A glutamate, set in a strand among largely nonpolar neighbours, was the most distinctive residue of this site on a bacterial Gfo/Idh/MocA-like oxidoreductase N-terminal domain-containing protein. All structures and binding outcomes described here came from computation, and none was measured.

Target sequence: MYRFGIVGAGMIADFHAQAINAIPNAELTGIYSRSTDKANAFAQKHNCTPFDDYASFINSPNIDVITVCTPSGFHLEPISAAAKAGKHIICEKPLEVTAERVDEMIAVCAENNVMLAGIFPRRFNASSRKRSI

Starting minibinder: DDPLRLIYLAAVFIQVIREFRELSDDEDLFAEFIERLRRLARRVDDEGASPDEIDRIADDFLDEIRRFIRERQ

Here is the predicted structure of the unmutated complex.
Amino acid sequence: MYRFGIVGAGMIADFHAQAINAIPNAELTGIYSRSTDKANAFAQKHNCTPFDDYASFINSPNIDVITVCTPSGFHLEPISAAAKAGKHIICEKPLEVTAERVDEMIAVCAENNVMLAGIFPRRFNASSRKRSI
Amino acid sequence: DDPLRLIYLAAVFIQVIREFRELSDDEDLFAEFIERLRRLARRVDDEGASPDEIDRIADDFLDEIRRFIRERQ
Repeated sequence: MYRFGIVGAGMIADFHAQAINAIPNAELTGIYSRSTDKANAFAQKHNCTPFDDYASFINSPNIDVITVCTPSGFHLEPISAAAKAGKHIICEKPLEVTAERVDEMIAVCAENNVMLAGIFPRRFNASSRKRSI
Repeated sequence: DDPLRLIYLAAVFIQVIREFRELSDDEDLFAEFIERLRRLARRVDDEGASPDEIDRIADDFLDEIRRFIRERQ
């Protein structure tokens, strides 16, 4: 059983929740939004725990995997923090503006034994510990 | 208990649901689509499908949905 937290509380996050709820060994347990009101509304709609503090979200013992819906969550710093907290990461795209920063994200995830998966518009290339997401 | 398979399946399902919603806002059809995804997820979990197999299944499923919606227009 893997427990999922979502970063970002917009329409895209609803799609992430629906995907998670379709998988028998997955449970949606958390939602992070910079907006307390959006986090609370999403949490009430989807029956999960709201967070408006990123550090509290990624350090929650009830979250194993995060899925990232927002561009602000695609930056190296938020991803590195989640990886160091032991969380697997799913990002839609783009991961960063440069190949160097993408390589750094991959390296940080590998160093912390967590997966980094990217979702491309029409293609999915994620693989454990590979350079390509 | 294979995190690779589950994370890959989640990422694929997110993509597939987003593509469905770009093509249709029919809620009854979406409910049927979600139930098909649930059955697929159970099959993948029971059979231990590889990422390549999941990717192929997802592409076939998307092609079916695109064809179905196109025929109703």

The 73-residue starting design, which served as the first lead, laid helix 1 across the target's strands and an adjacent helix, with helix 2 alongside.

Step 1 assessed R18L in helix 1, where the arginine lay against target I12 and F15 and formed a salt bridge with the glutamate, target E92. The binder was predicted to perform like the current lead, which was retained. Leucine kept the packing and binder A11 reached target I90, suggesting that the salt bridge was dispensable.

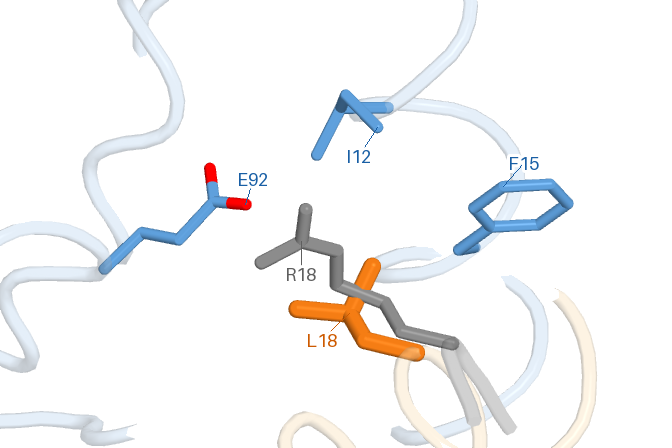
R18L beside target I12, F15 and E92, with the old side chain gray, the new one orange and target residues blue. In every panel, a dashed line is a polar contact in that particular model; the text follows the consensus of the predictions, so the two can differ.

Step 2 combined L4R, R18K and L37A. Binder L4 touched target M115 and S128, R18 bridged to target E92, and L37 had no steady contact. Incorporating all three was predicted to reduce affinity, and they were dropped. Lysine kept the bridge but lost target I12, R4 lost target S128, and binder Q15 and A41 also disengaged. No single replacement could be blamed.

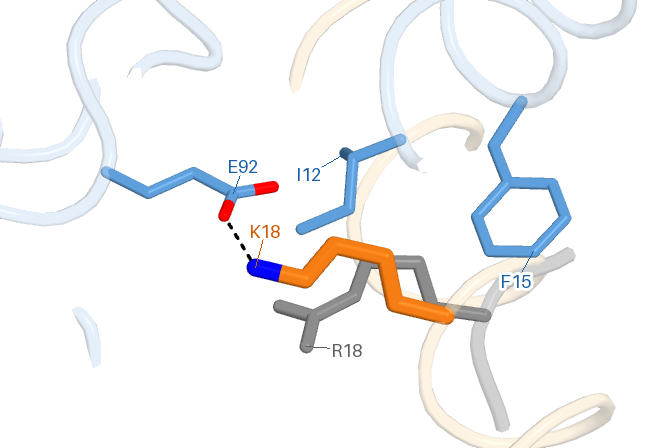
R18K with target I12, F15 and E92.

Step 3 placed A11P in mid-helix 1, where alanine grazed target I90, I119 and F124. This replacement disfavored binding in the model and was discarded. Proline met target I90, but the pose shifted and helix 2 lost its hold on target I23 and N25. Lacking a backbone hydrogen-bond donor, proline probably distorted helix 1.

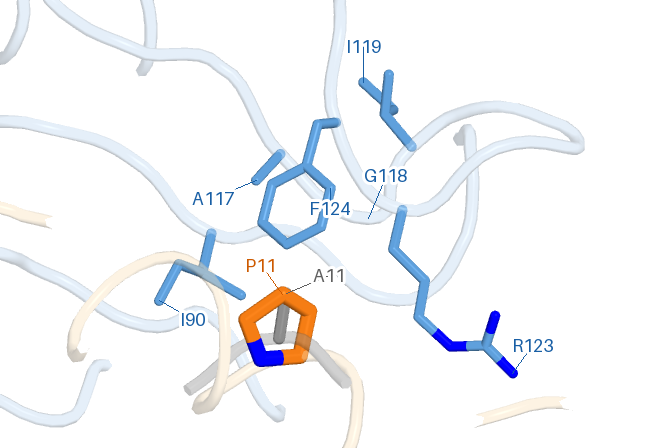
A11P near target I90, I119 and F124.

Step 4 introduced L4D at the leucine touching target M115 and S128. Against the current lead, predicted binding was equivalent, so leucine stayed. Aspartate retained only target M115, and the pose shifted. Tolerance of a charge suggested that this position was peripheral.

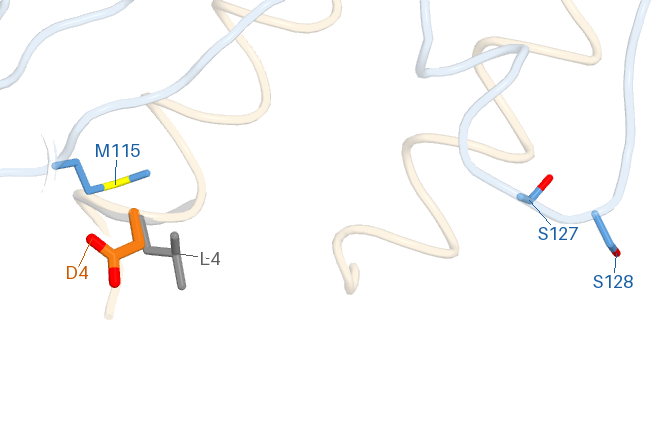
L4D with target M115, S127 and S128.

Step 5 assessed A41L in helix 2, where alanine rested on target I23. The binder was predicted to underperform the current lead, and the replacement was rejected. Leucine found no steady contact, binder L9 left target I23, and binder D45 lost its hydrogen bond to target N25. The larger side chain may have pushed the surfaces apart.

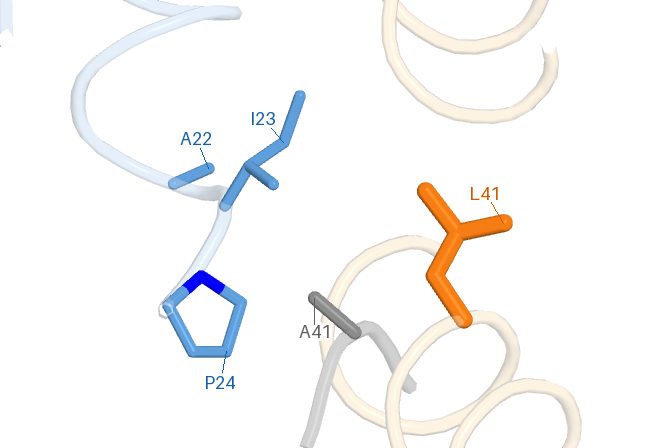
A41L beside target A22, I23 and P24.

Step 6 introduced R18H at the arginine contacting target I12, F15 and E92. Incorporating it was predicted to boost affinity, and this design became the current lead. Histidine kept both nonpolar contacts and hydrogen-bonded to target E92. Its compact ring plausibly combined the packing leucine had offered with a polar partner for the carboxylate, while being less flexible than arginine or lysine.

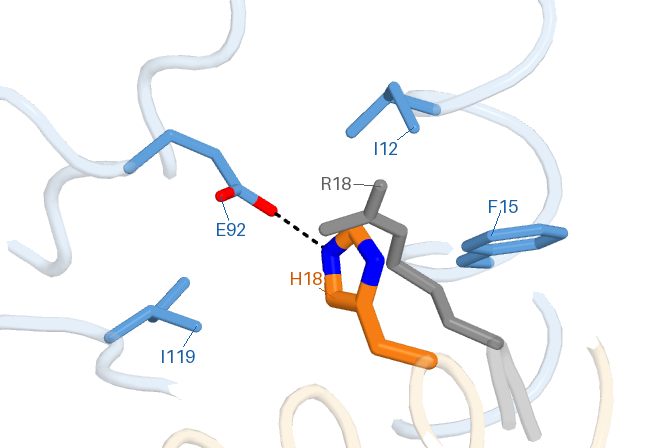
R18H among target I12, F15, E92 and I119.

Step 7 made the replacement E19A in helix 1, where glutamate hydrogen-bonded to the backbone of target R122. It disfavored predicted binding and was not kept. Alanine made no steady contact, so the likely cost was the lost anchor on that target loop.

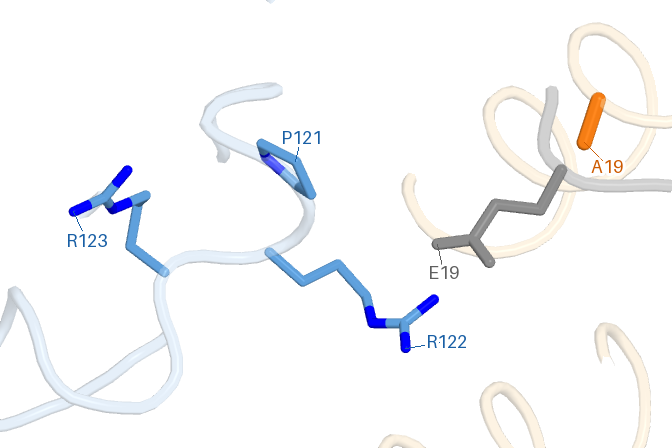
E19A near target P121, R122 and R123.

Step 8 introduced Q15E in helix 1, where glutamine touched target I119 and F120 and hydrogen-bonded to target R122. Predicted binding was better than for the current lead, and E15 was carried forward. Glutamate preserved the packing, hydrogen-bonded to the backbone of target F120 and formed a salt bridge with target R122. Adding a complementary charge without changing shape probably explained the gain.

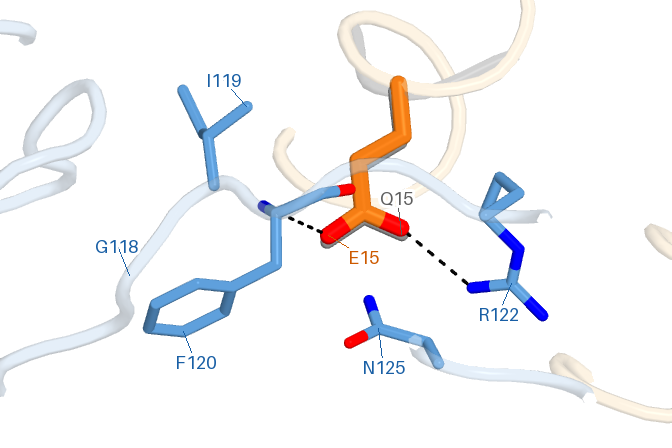
Q15E with target I119, F120 and R122.

Step 9 assessed F30W in helix 2, where phenylalanine lay against target Q18. The binder was expected to perform like the current lead, which stood. Tryptophan touched the same residue, and its larger ring apparently found nothing more to cover.

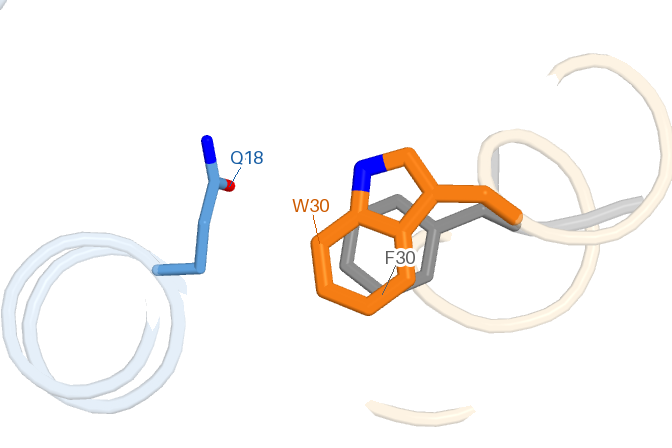
F30W beside target Q18.

Step 10 combined P3L, L23M and A41G. Binder P3 touched target Y2, L23 had no steady contact, and A41 by then only brushed target A22, I23 and P24. Incorporating the set was predicted to boost affinity, and all three entered the current lead. L3 reached target Y2, H88 and M115, while M23 and G41 made little or no contact. In helix 2, I34 and L37 settled against target Q18 and A22, respectively. Broader packing by leucine and a closer approach allowed by glycine were both plausible, but neither was isolated.

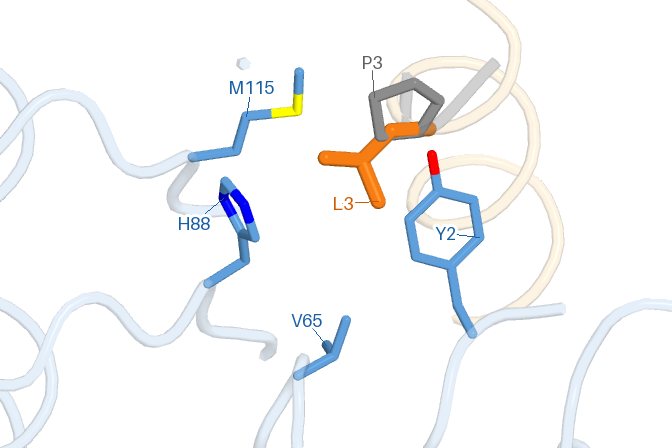
P3L with target Y2, V65, H88 and M115.

Step 11 placed L6V in helix 1, where leucine contacted target Y2, F4 and N25. It had a neutral influence on predicted binding and was not adopted. Valine kept the same partners, so a smaller aliphatic group seemed sufficient.

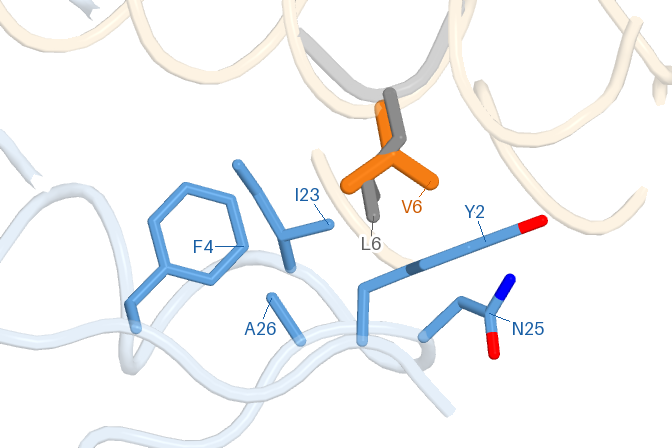
L6V near target Y2, F4 and N25.

Step 12 combined L6I, I7D and L37F. Binder L6 touched target Y2, F4 and N25, I7 nestled among target V65, H88, I90 and M115, and L37 met target A22. Predicted binding was far worse than for the current lead, and the set was discarded. The model could not place the binder reliably. Burying aspartate in a largely nonpolar patch was the likeliest cause, although it was not tested alone.

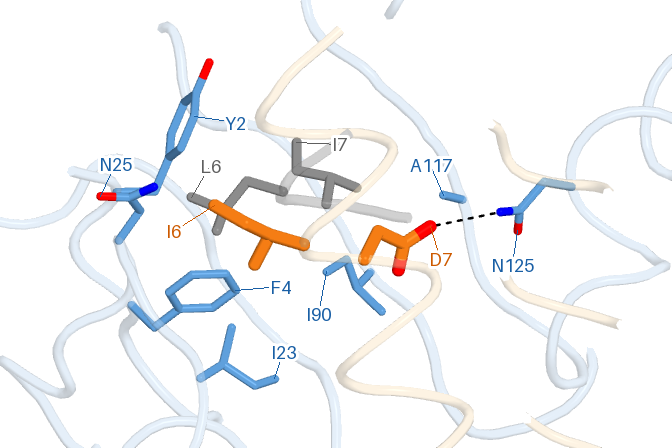
L6I and I7D with target Y2, F4, N25 and I90.

Step 13 assessed Y8L, R38Y and A58E together. Binder Y8 touched target I133, R38 lay on target A22, and A58, in helix 3, skimmed target R122. The binder was predicted to underperform the current lead by a wide margin and was set aside. L8 lost contact, Y38 added target N21, and E58 formed salt bridges with target R122 and R131. Binder E15 and E19 both lost their links to target R122, so the new glutamate may have drawn that arginine away, though the other replacements could have contributed.

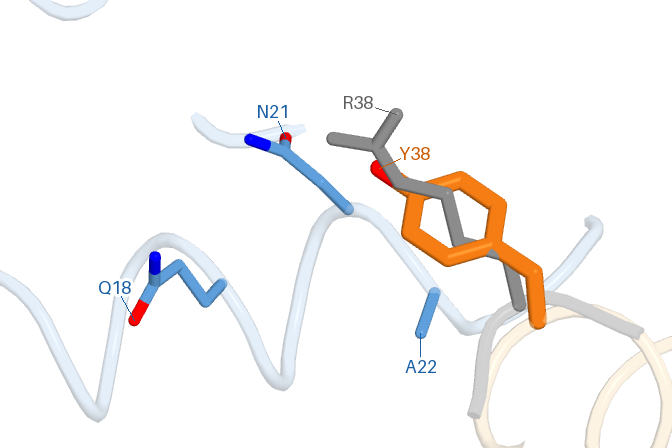
R38Y beside target Q18, N21 and A22.

Step 14 combined E15S, V16A and R21Y in helix 1. Binder E15 engaged target I119, F120 and R122, V16 grazed target R122, and R21 rested on target F15. Incorporating them was predicted to reduce affinity sharply, and none was kept. Serine retained only the backbone hydrogen bond to target F120, A16 made no steady contact, and Y21 still met target F15. Loss of the salt bridge and packing at position 15 probably accounted for some of the decline.

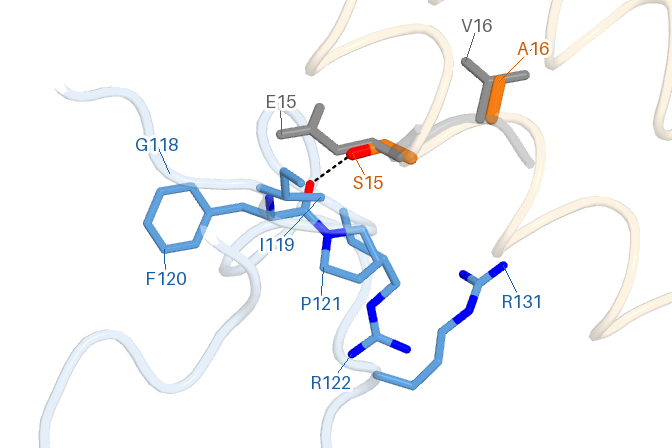
E15S and V16A near target I119, F120 and R122.

Step 15 made the replacement R38K in helix 2, where arginine touched target A22. Its influence on modelled binding was neutral, and arginine remained. Lysine made the same contact, which either long side chain could presumably supply.

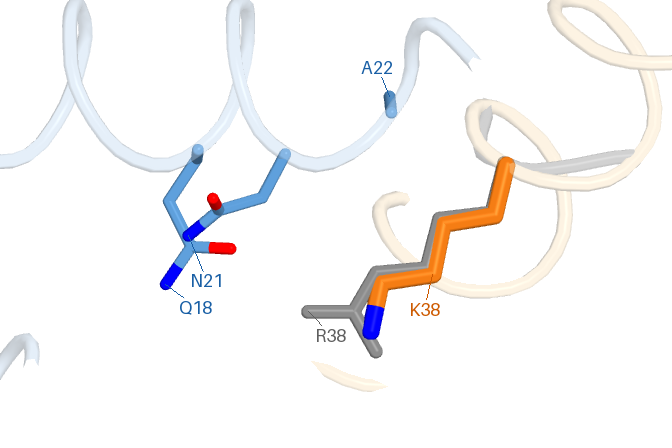
R38K with target Q18, N21 and A22.

Step 16 introduced A11S, where alanine lightly touched target I90 and A117 through I119. Predicted binding was equivalent to that of the current lead, which was unchanged. Serine hydrogen-bonded to target K130, perhaps gaining no more than it gave up in bonds to water.

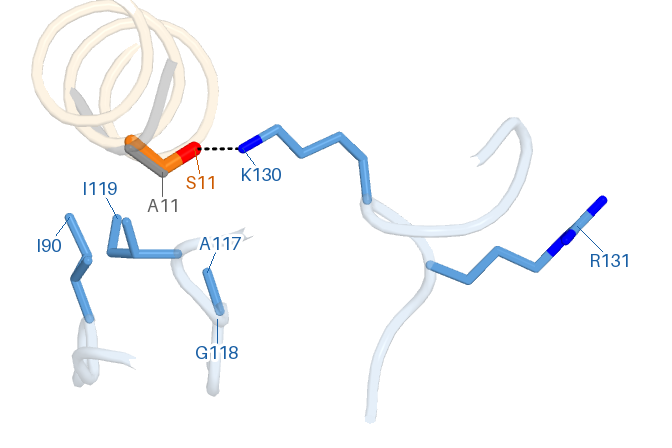
A11S near target I90, A117, I119 and K130.

Step 17 assessed E15Y at the glutamate that held target I119, F120 and R122. The binder was predicted to underperform the current lead, so glutamate stayed. Tyrosine lay against target F120 and P121 without the polar bonds, and binder E19 and D55 also lost their hydrogen bond and salt bridge, respectively, to target R122. Aromatic packing apparently could not replace this network.

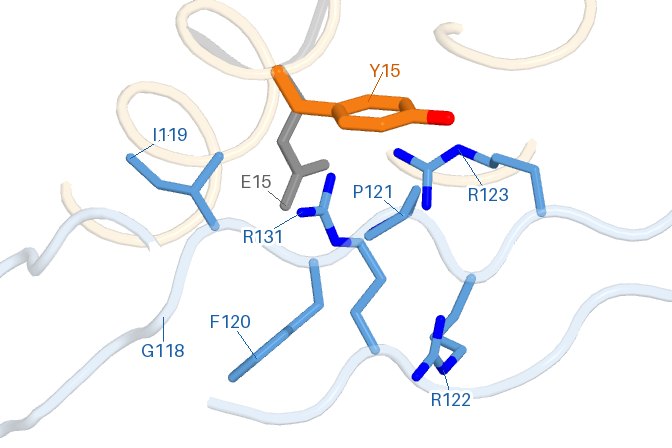
E15Y with target F120, P121 and R122.

Step 18 introduced L4H, where leucine touched target M115. Incorporating it was not expected to alter affinity, and the current lead was retained. Histidine kept that contact, again suggesting an undemanding position.

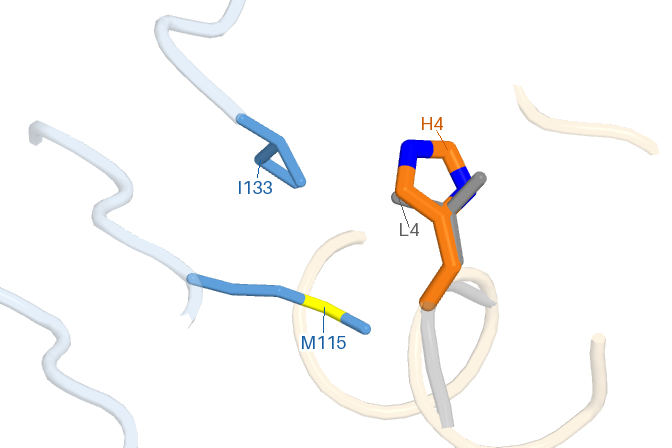
L4H beside target M115 and I133.

The best design was the one from step 10, carrying P3L, Q15E, R18H, L23M and A41G. It had a confidently modelled interface and was predicted to bind far better than the starting design.

Final sequence: DDLLRLIYLAAVFIEVIHEFREMSDDEDLFAEFIERLRRLGRRVDDEGASPDEIDRIADDFLDEIRRFIRERQ

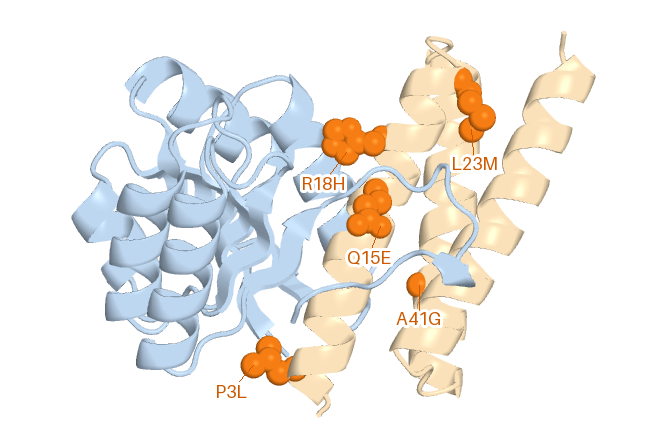
The final complex, with the target pale blue, the binder pale orange and side chains differing from the start as orange spheres.

Overall, the predictions favored a nonpolar face on helix 1, with binder L3, L6, I7 and A10 covering the target's strands and F13, I14 and I17 against its helix. Beside this face they favored histidine at binder position 18, meeting target I12, F15 and E92, and glutamates at 15 and 19, holding the loop around target R122 with support from binder D55 and D59. Binder position 41 appeared to need a small residue, while 4, 6, 30 and 38 tolerated the single replacements tried. The predictions disfavored proline at 11, leucine at 41, alanine at 19 and tyrosine at 15. Less certainly, since the evidence came from combined replacements, they argued against a buried charge at 7, serine at 15 and an acid at 58 competing for target R122.